# Designing a minibinder for a hemerythrin-like protein

How can a small protein grip a helical surface where an exposed tryptophan and small nonpolar residues lie among arginines? Covering nonpolar surface is generally favorable, but charged groups pay a price for losing their water. This is the problem posed by our target, a hemerythrin-like domain-containing protein from an unclassified Sphingomonas.

Target sequence, possibly one domain of the protein: MDTTRALHLLHEHRQGLSNQLTAAEAVVSVAGSDGGPALARAHWDLARLLRSYRLFKHAEVFCPAIAQGDTDERRSAADMMVNCDRAAARFDDYVLRFSGIGGTVPVGEPDRRAAMLALIAGIRAHLDNEGRAIERLMNDWRGMPVGMPPSQPAATSLYARR

Starting 64-residue minibinder: MKVRMIFELESGKEIVIELDSDDPDELFDQHLEKATKGSKEKGATNKDINKMYESIFLFLYRNF

Backbone model:
């Protein structure tokens, strides 16, 4: 994929996630005791967009930077992958703690609402910081016509099976 | 994929929901339709309905 198209897709992913985070905040803020269906939809839509973005980041940023980047680019990509895994683990922990699996926290309970809003705020902050770092890398690659990182082989597309 | 979910309501009645698709969005939509119909027919409470929707989200999250 050429770098100009990859930057366009980056901006589309980030805009879609920003829009969904805002939509999820609205749902969480008003959810009462009957709010389970709306909350489930908002969380599933967010999870799906996060997965789609993670596949894009892995294929077009992290794998190319690790395979063909200089020392600073490889280190930056490795650090971002660690932070991406940590963010995913926080979402997993939230899902398990506040779903019906390990014990029920009622829908609309203030502590559940606060935890959900904190999760959304944390995801937004993580994505903003990471997105700026990714955009910087891809803009530098656009200025390097020879040696521009190619898309990785399908074997490095971990999200394709998940 | 074929999925069968059984929900025991607060009343003691049961709702059985059968889903069949390889697309998680279709699975969600099938669940929405069938859970809504079953909830009206069997008098599900908001607590019952919330549990059914949490269950489909968890299923999709773990499998997709």
């Amino acid at each position: 994929m050429d770098t100009t198209r990859a930057l366009h897709l980056l901006h589309e992913h980030r805009q879609g996630l920003s829009n969904q985070l805002t939509a999820a905040e609205a749902v969480v803020s008003v959810a009462g005791s009957d709010g389970g269906p709306a909350l489930a939809r908002a969380h599933w839509d967010l999870a799906r967009l996060l997965r789609s973005y993670r596949l894009f980041k892995h294929a077009e940023v992290f794998c190319p930077a690790i395979a063909q980047g200089d020392t600073d680019e490889r280190r930056s990509a490795a650090d971002m992958m660690v932070n991406c895994d940590r963010a995913a683990a926080r979402f997993d922990d939230y899902v398990l703690r506040f779903s019906g699996i390990g014990g029920t926290v009622p829908v609309g309970e203030p502590d559940r609402r606060a935890a959900m809003l904190a999760l959304i705020a944390g995801i937004r902050a993580h994505l903003d910081n990471e997105g700026r770092a990714i955009e910087r890398l891809m803009n530098d690659w656009r200025g390097m016509p020879v040696g521009m990182p190619p898309s990785q082989p399908a074997a490095t597309s971990l999200y394709a099976r998940r | 994929m074929k999925v069968r979910m059984i929900f025991e309501l607060e009343s003691g009645k049961e709702i059985v929901i059968e889903l069949d698709s390889d697309d998680p969005d279709e699975l969600f939509d099938q669940h929405l339709e069938k859970a809504t119909k079953g909830s009206k027919e069997k008098g599900a409470t908001n607590k019952d309905i919330n549990k059914m929707y949490e269950s489909i989200f968890l299923f999709l999250y773990r499998n997709f």

Every structure and binding effect here is computed, and none is measured.

At the start, binder helix 1 sets Pro24, Asp25 and Phe28 around target Trp44 and pairs Asp29 with target Arg41. Binder helix 2 runs from Asn46, beside target Asp34, to Tyr61, beside target Phe91. Each round mutates the best binder so far, called the parent.

## Round 1: p.Pro24Met + p.Leu60Gln

Relative to the parent, p.Pro24Met + p.Leu60Gln is predicted to be detrimental to binding. Both original residues rest against target Trp44. Met24 only grazes it, while Gln60 keeps contact but is polar, so poorer nonpolar cover may be responsible. Binder Phe64 gains contact with target Trp44 and Arg51, but binder Tyr61 loses its backbone hydrogen bond to that arginine.

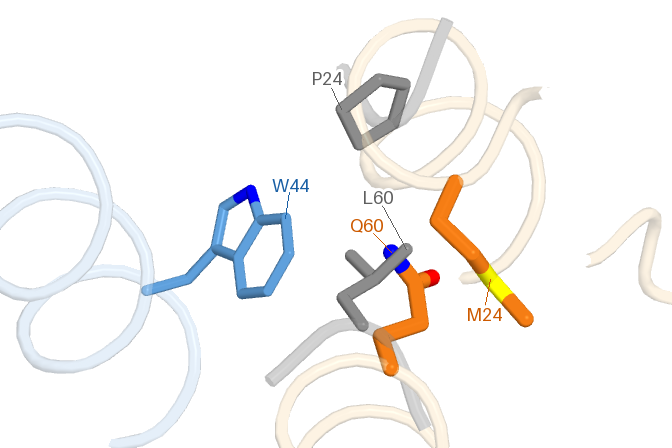
Mutations p.Pro24Met + p.Leu60Gln beside target Trp44, with old side chains gray, new ones orange and target residues blue. Dashes in these pictures mark polar contacts in a single prediction; a bond that most other predictions lack is treated as absent in the text.

## Round 2: p.Leu60Tyr + p.Tyr61Leu

If p.Leu60Tyr + p.Tyr61Leu is introduced, the prediction is impaired binding. In the parent, Leu60 touches target Trp44, and Tyr61 spans target Ala47, Phe91, Asp92 and Val95. The variant cannot be placed reliably, but the result suggests that ring and aliphatic chain cannot simply trade places.

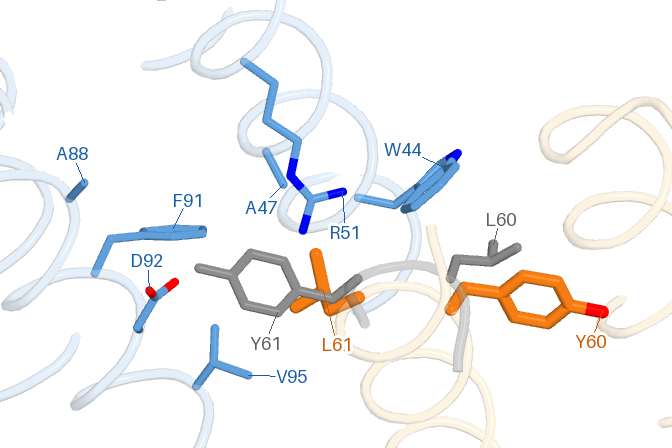
Mutations p.Leu60Tyr + p.Tyr61Leu with target Trp44, Ala47, Phe91 and neighbors.

## Round 3: p.Asp25Ile + p.Ile49Met

The p.Asp25Ile + p.Ile49Met variant is expected to bind less avidly than the parent. Binder Asp25 hydrogen-bonds to target Trp44 and forms a salt bridge with target Arg48, while binder Ile49 touches target Pro37. An isoleucine side chain can make neither polar interaction, although the variant's uncertain position leaves the cause open.

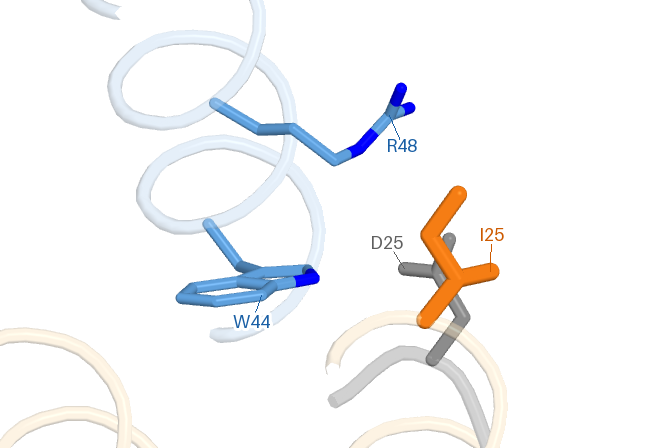
Mutation p.Asp25Ile with target Trp44 and Arg48.

## Round 4: p.Phe28Glu + p.Asn46Ser

Applied to this binder, p.Phe28Glu + p.Asn46Ser is predicted to harm binding. The parent's Phe28 lies across target Ala40, Arg41 and Trp44, and its Asn46 meets target Asp34. No dependable arrangement emerges for the variant. Putting a carboxylate where a nonpolar ring sits is a plausible cost.

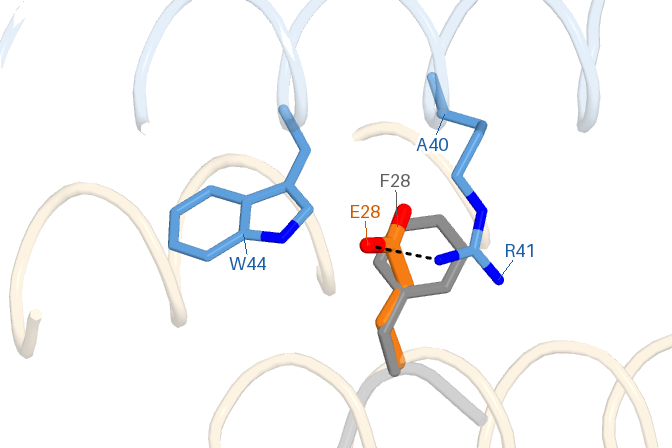
Mutation p.Phe28Glu with target Ala40, Arg41 and Trp44.

## Round 5: p.Pro24Trp + p.Glu54Tyr

The binder bearing p.Pro24Trp + p.Glu54Tyr is modelled as sticking less well than the parent. Its Trp24 keeps contact with target Trp44. Its Tyr54 reaches target Leu39, Ala40, His43 and Ser99, hydrogen-bonding to the histidine. These gains may not repay the loss of Glu54's salt bridge to target Arg112 and binder Tyr61's backbone bond to target Arg51.

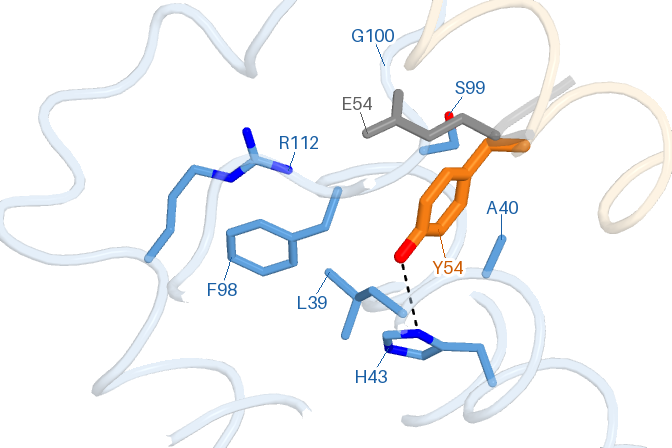
Mutation p.Glu54Tyr with target His43, Ser99, Arg112 and neighbors.

## Round 6: p.Lys37Glu + p.Tyr53His

Against the target, p.Lys37Glu + p.Tyr53His is predicted to perform roughly on par with the parent. Binder position 37 has no lasting target contact with either charge, and His53 meets target Pro37 as Tyr53 does. The starting design remains the parent.

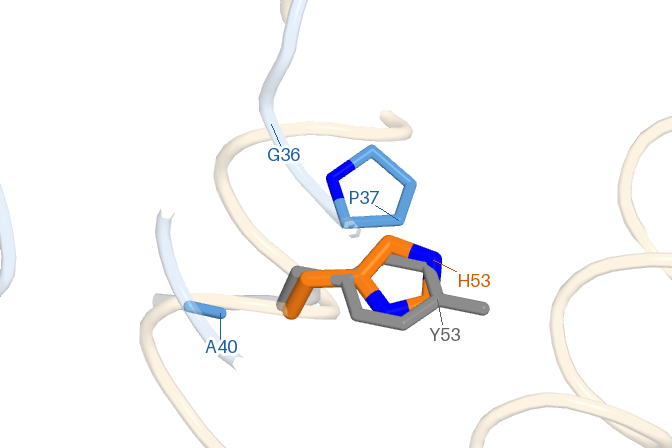
Mutation p.Tyr53His with target Gly36, Pro37 and Ala40.

## Round 7: p.Phe28Asp + p.Tyr61Arg

Relative to the parent, p.Phe28Asp + p.Tyr61Arg is expected to be highly detrimental to binding. Charges replace the rings that cover the target around Trp44 and Phe91, and the complex cannot be modelled with confidence. Both binder helices probably lose nonpolar packing.

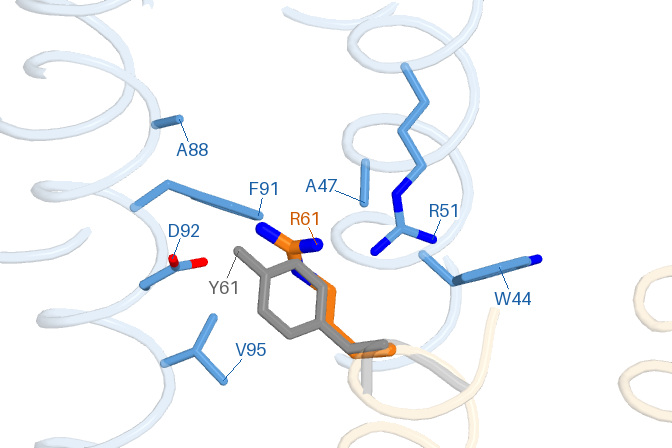
Mutation p.Tyr61Arg overlaid on the parent's pose, with target Ala47, Phe91, Asp92 and neighbors.

## Round 8: p.Asp25Asn + p.Tyr53Phe

If p.Asp25Asn + p.Tyr53Phe is introduced, the prediction is greatly improved binding. Binder Asn25 keeps the hydrogen bond to target Trp44 but gives up the salt bridge and packing with target Arg48. Binder Phe53 touches target Ala40 as well as Pro37, perhaps because a ring without a hydroxyl suits this nonpolar patch.

Elsewhere, binder Asn46 and Glu54 gain contact with target Ser33 and Gly100, respectively. Neither mutation can be credited alone, and both pass into the new parent.

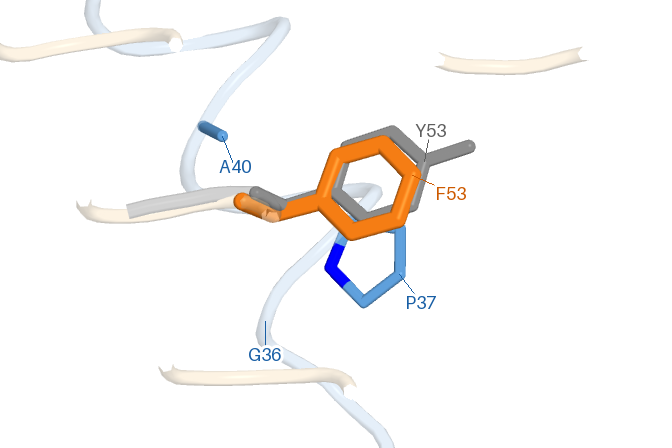
Mutation p.Tyr53Phe with target Gly36, Pro37 and Ala40.

## Round 9: p.Leu32Ser + p.Glu33Ala

The p.Leu32Ser + p.Glu33Ala variant is expected to bind more avidly than the parent. Neither helix 1 position contacts the target consistently, before or after, and binder Glu54 loses its packing and hydrogen bond with the backbone of target Gly100. The contacts do not explain the gain. Both mutations are carried forward.

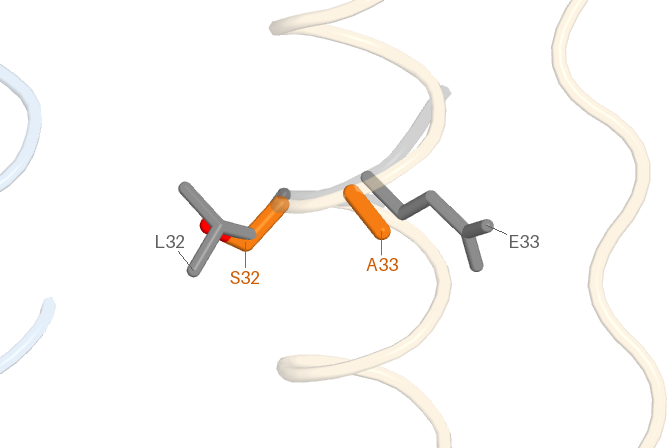
Mutations p.Leu32Ser + p.Glu33Ala, with no target residue near enough to draw.

## Round 10: p.Asp29Glu + p.Tyr61Phe

Applied to the new parent, p.Asp29Glu + p.Tyr61Phe is predicted to weaken binding. Binder Glu29 preserves the salt bridge to target Arg41. Binder Phe61 still covers target Ala47, Phe91 and Val95, but lacks the hydrogen bond that Tyr61 now makes to target Asp92. That loss may matter, as may binder Asn46 leaving target Ser33.

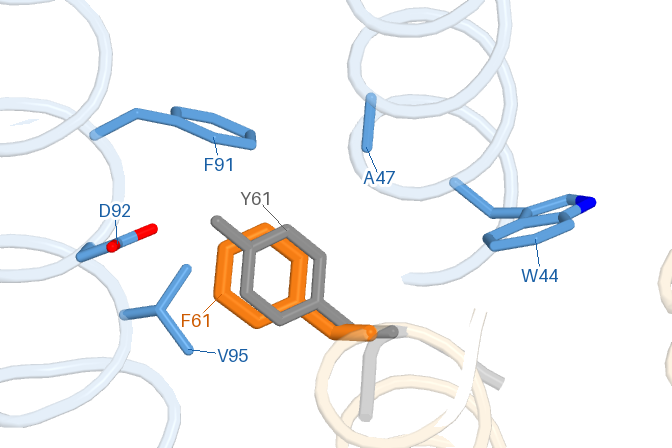
Mutation p.Tyr61Phe with target Phe91, Asp92, Val95 and neighbors.

## Round 11: p.Pro24Ser + p.Tyr61Thr

The binder bearing p.Pro24Ser + p.Tyr61Thr is modelled as sticking far less well than the parent. Small polar residues replace the proline against target Trp44 and the tyrosine reaching target Asp92. The new contacts are uncertain, but threonine is probably too short to stand in for the ring.

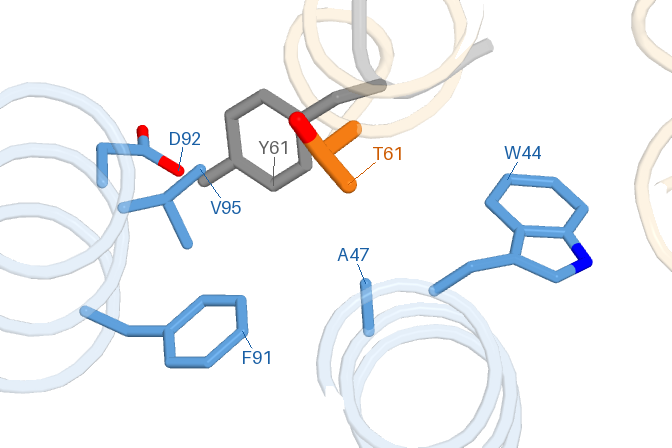
Mutation p.Tyr61Thr with target Ala47, Phe91, Asp92 and neighbors.

## Round 12: p.Leu60Trp + p.Tyr61Met

Against the target, p.Leu60Trp + p.Tyr61Met is predicted to perform far worse than the parent. Binder Trp60 stays on target Trp44. Binder Met61 touches target Trp44 and Ala47 but abandons Phe91, Asp92 and Val95, a likely cost. Binder Phe64 also joins target Trp44, and binder Phe57 replaces Phe28 against target Ala40.

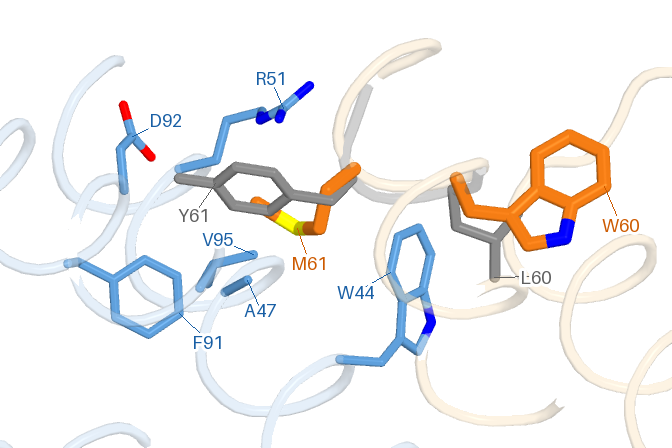
Mutations p.Leu60Trp + p.Tyr61Met with target Trp44, Ala47, Phe91 and neighbors.

## Round 13: p.Asn46Ile + p.Phe53Trp

Relative to the parent, p.Asn46Ile + p.Phe53Trp is expected to be about neutral for binding. Binder Ile46 keeps target Asp34 but loses Ser33. Binder Trp53 covers target Pro37 and Ala40 just as phenylalanine does, so its extra bulk finds no new partner. The parent is retained.

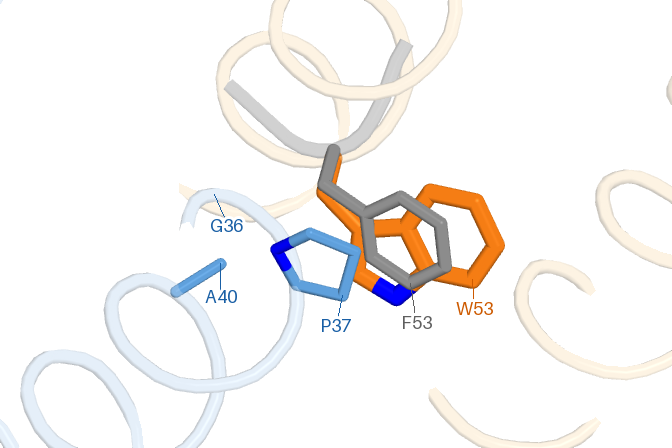
Mutation p.Phe53Trp with target Gly36, Pro37 and Ala40.

## Round 14: p.Phe28Ile + p.Phe57Tyr

If p.Phe28Ile + p.Phe57Tyr is introduced, the prediction is severely impaired binding. Both parent rings touch target Trp44, and Phe57 also meets target His43, Val95 and Phe98. The variant has no trustworthy placement. Losing a flat ring, burying a hydroxyl, or both could be responsible.

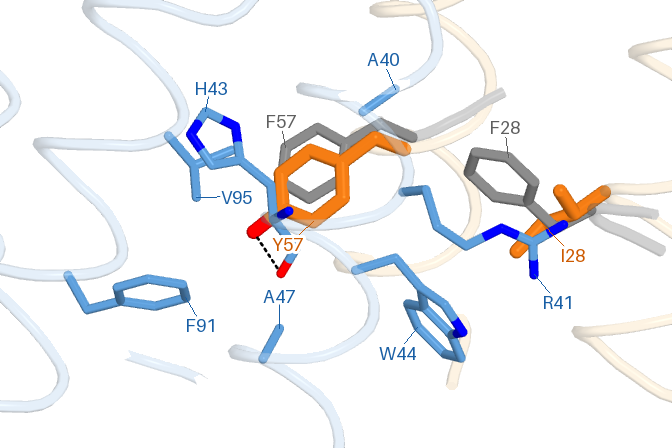
Mutations p.Phe28Ile + p.Phe57Tyr with target Ala40, His43, Trp44 and neighbors.

## Round 15: p.Pro24Gly + p.Asn46Ser

The p.Pro24Gly + p.Asn46Ser variant is expected to bind about as well as the parent, which is kept. Binder Gly24 only brushes target Trp44 and Arg48, binder Ser46 retains target Asp34 but not Ser33, and binder Phe64 gains a backbone hydrogen bond to target Arg48. This tolerance hints that Phe28 is the costlier loss in round 4.

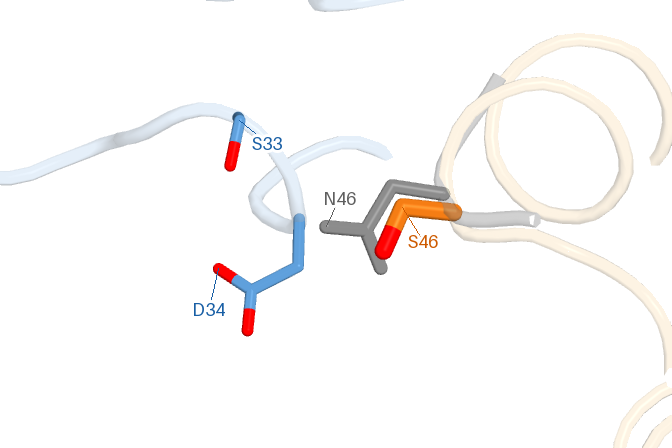
Mutation p.Asn46Ser with target Ser33 and Asp34.

## Round 16: p.Glu54Gln + p.Leu60Tyr

Applied to this binder, p.Glu54Gln + p.Leu60Tyr is predicted to be detrimental to binding. Position 54 shifts from target Phe98 to Ser99 and Gly100, while Tyr60 remains against target Trp44. Binder Asn25 and Phe57 gain packing with target Arg48 and Ala40, respectively. These contacts offer no clear reason for the decline.

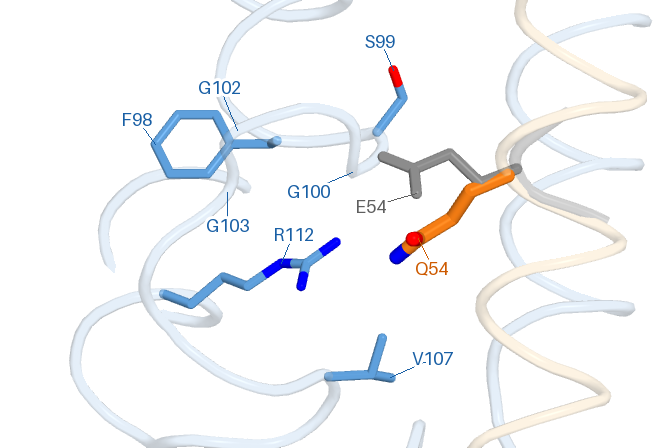
Mutation p.Glu54Gln with target Phe98, Ser99, Gly100 and neighbors.

## Round 17: p.Glu54Val + p.Phe57Gln

The binder bearing p.Glu54Val + p.Phe57Gln is modelled as sticking much less well than the parent. Both original residues touch target Phe98, and where their replacements sit is unresolved. Flexible, polar glutamine is probably a poor substitute for the ring between target Trp44 and Val95, though valine may contribute too.

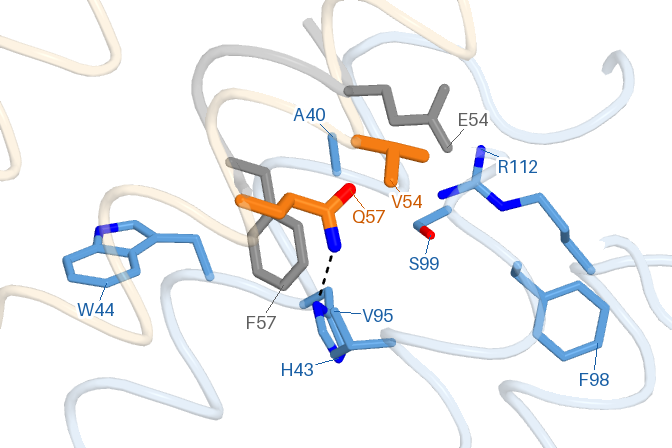
Mutations p.Glu54Val + p.Phe57Gln with target Trp44, Val95, Phe98 and neighbors.

## Round 18: p.Asp29Phe + p.Tyr61Arg

Against the target, p.Asp29Phe + p.Tyr61Arg is predicted to perform far worse than the parent. The binder loses the carboxylate paired with target Arg41 and the ring against target Phe91. No convincing complex emerges, and any attraction between the new arginine and target Asp92 apparently fails to compensate.

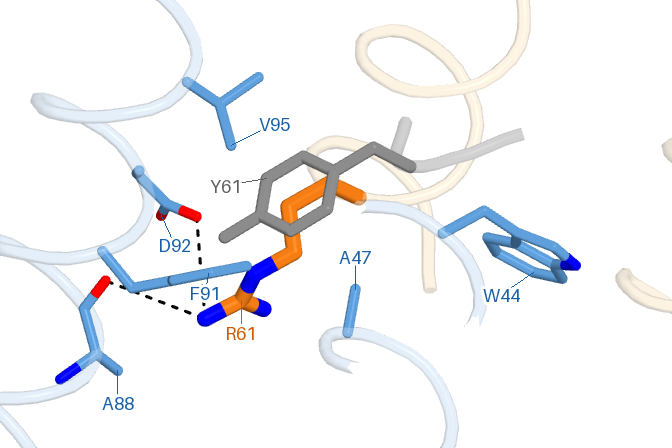
Mutation p.Tyr61Arg with target Phe91, Asp92, Val95 and neighbors.

## Round 19: p.Phe53Met + p.Glu54Asp

Relative to the parent, p.Phe53Met + p.Glu54Asp is expected to harm binding. Binder Met53 touches target Gly36, Pro37 and Ala40, while Asp54 trades target Phe98 for Ser99 and a salt bridge to target Arg112. Binder Thr36 gains target Pro37, and binder Asn46 loses target Ser33. A flexible chain may cover the proline less effectively than a ring.

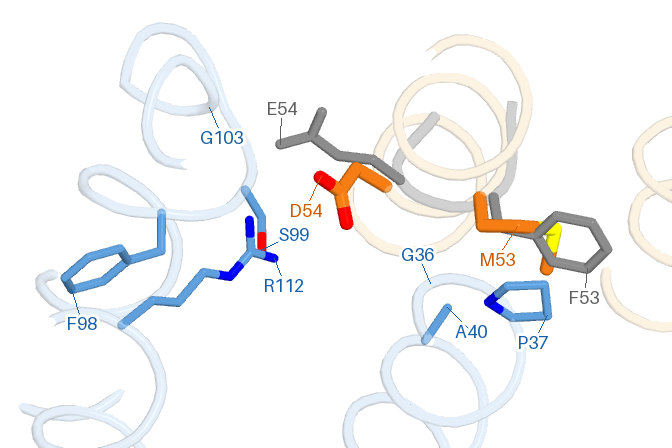
Mutations p.Phe53Met + p.Glu54Asp with target Pro37, Phe98, Arg112 and neighbors.

## What this target wants

The best design carries p.Asp25Asn + p.Leu32Ser + p.Glu33Ala + p.Tyr53Phe and is predicted to bind far better than the start. In its confidently modelled interface, Asn25 hydrogen-bonds to target Trp44 and Arg48, and binder Leu58 rests on target Ser99.

Final sequence: MKVRMIFELESGKEIVIELDSDDPNELFDQHSAKATKGSKEKGATNKDINKMFESIFLFLYRNF

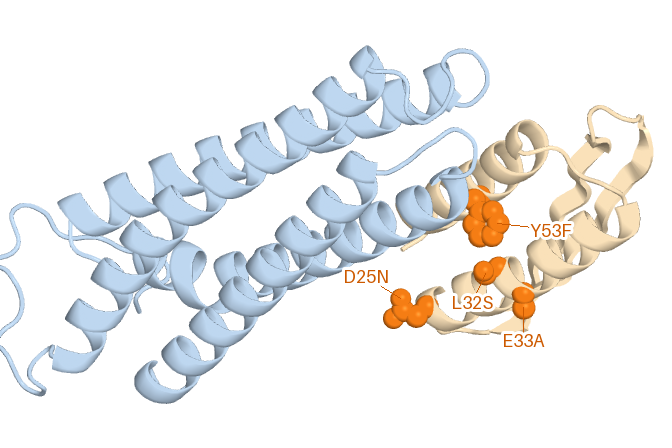
The final complex, with the target pale blue, the binder pale orange and mutated side chains as orange spheres.

Because the mutations come in pairs, preferences at single positions are inferences. The predictions favor an aromatic binder face: Phe28 and Phe57 around target Trp44, Phe53 over target Pro37 and Ala40, and Tyr61 against target Phe91 and Val95, hydrogen-bonded to Asp92. Tryptophan also appears acceptable at binder position 53.

Around these rings, the favored binder has a neutral amide at 25, an acid at 29 facing target Arg41, glutamate at 54 and leucine at 60. Its Asn50 bonds to the target backbone at Ser33 and Gly36 but is untested, while its positions 24 and 46 tolerate some change.

The predictions argue against charged or small polar replacements for the rings at binder positions 28, 57 and 61, where even conservative changes appear only in poorer variants. They also give no reason to enlarge binder Leu60, or to assume that an added salt bridge makes a better design.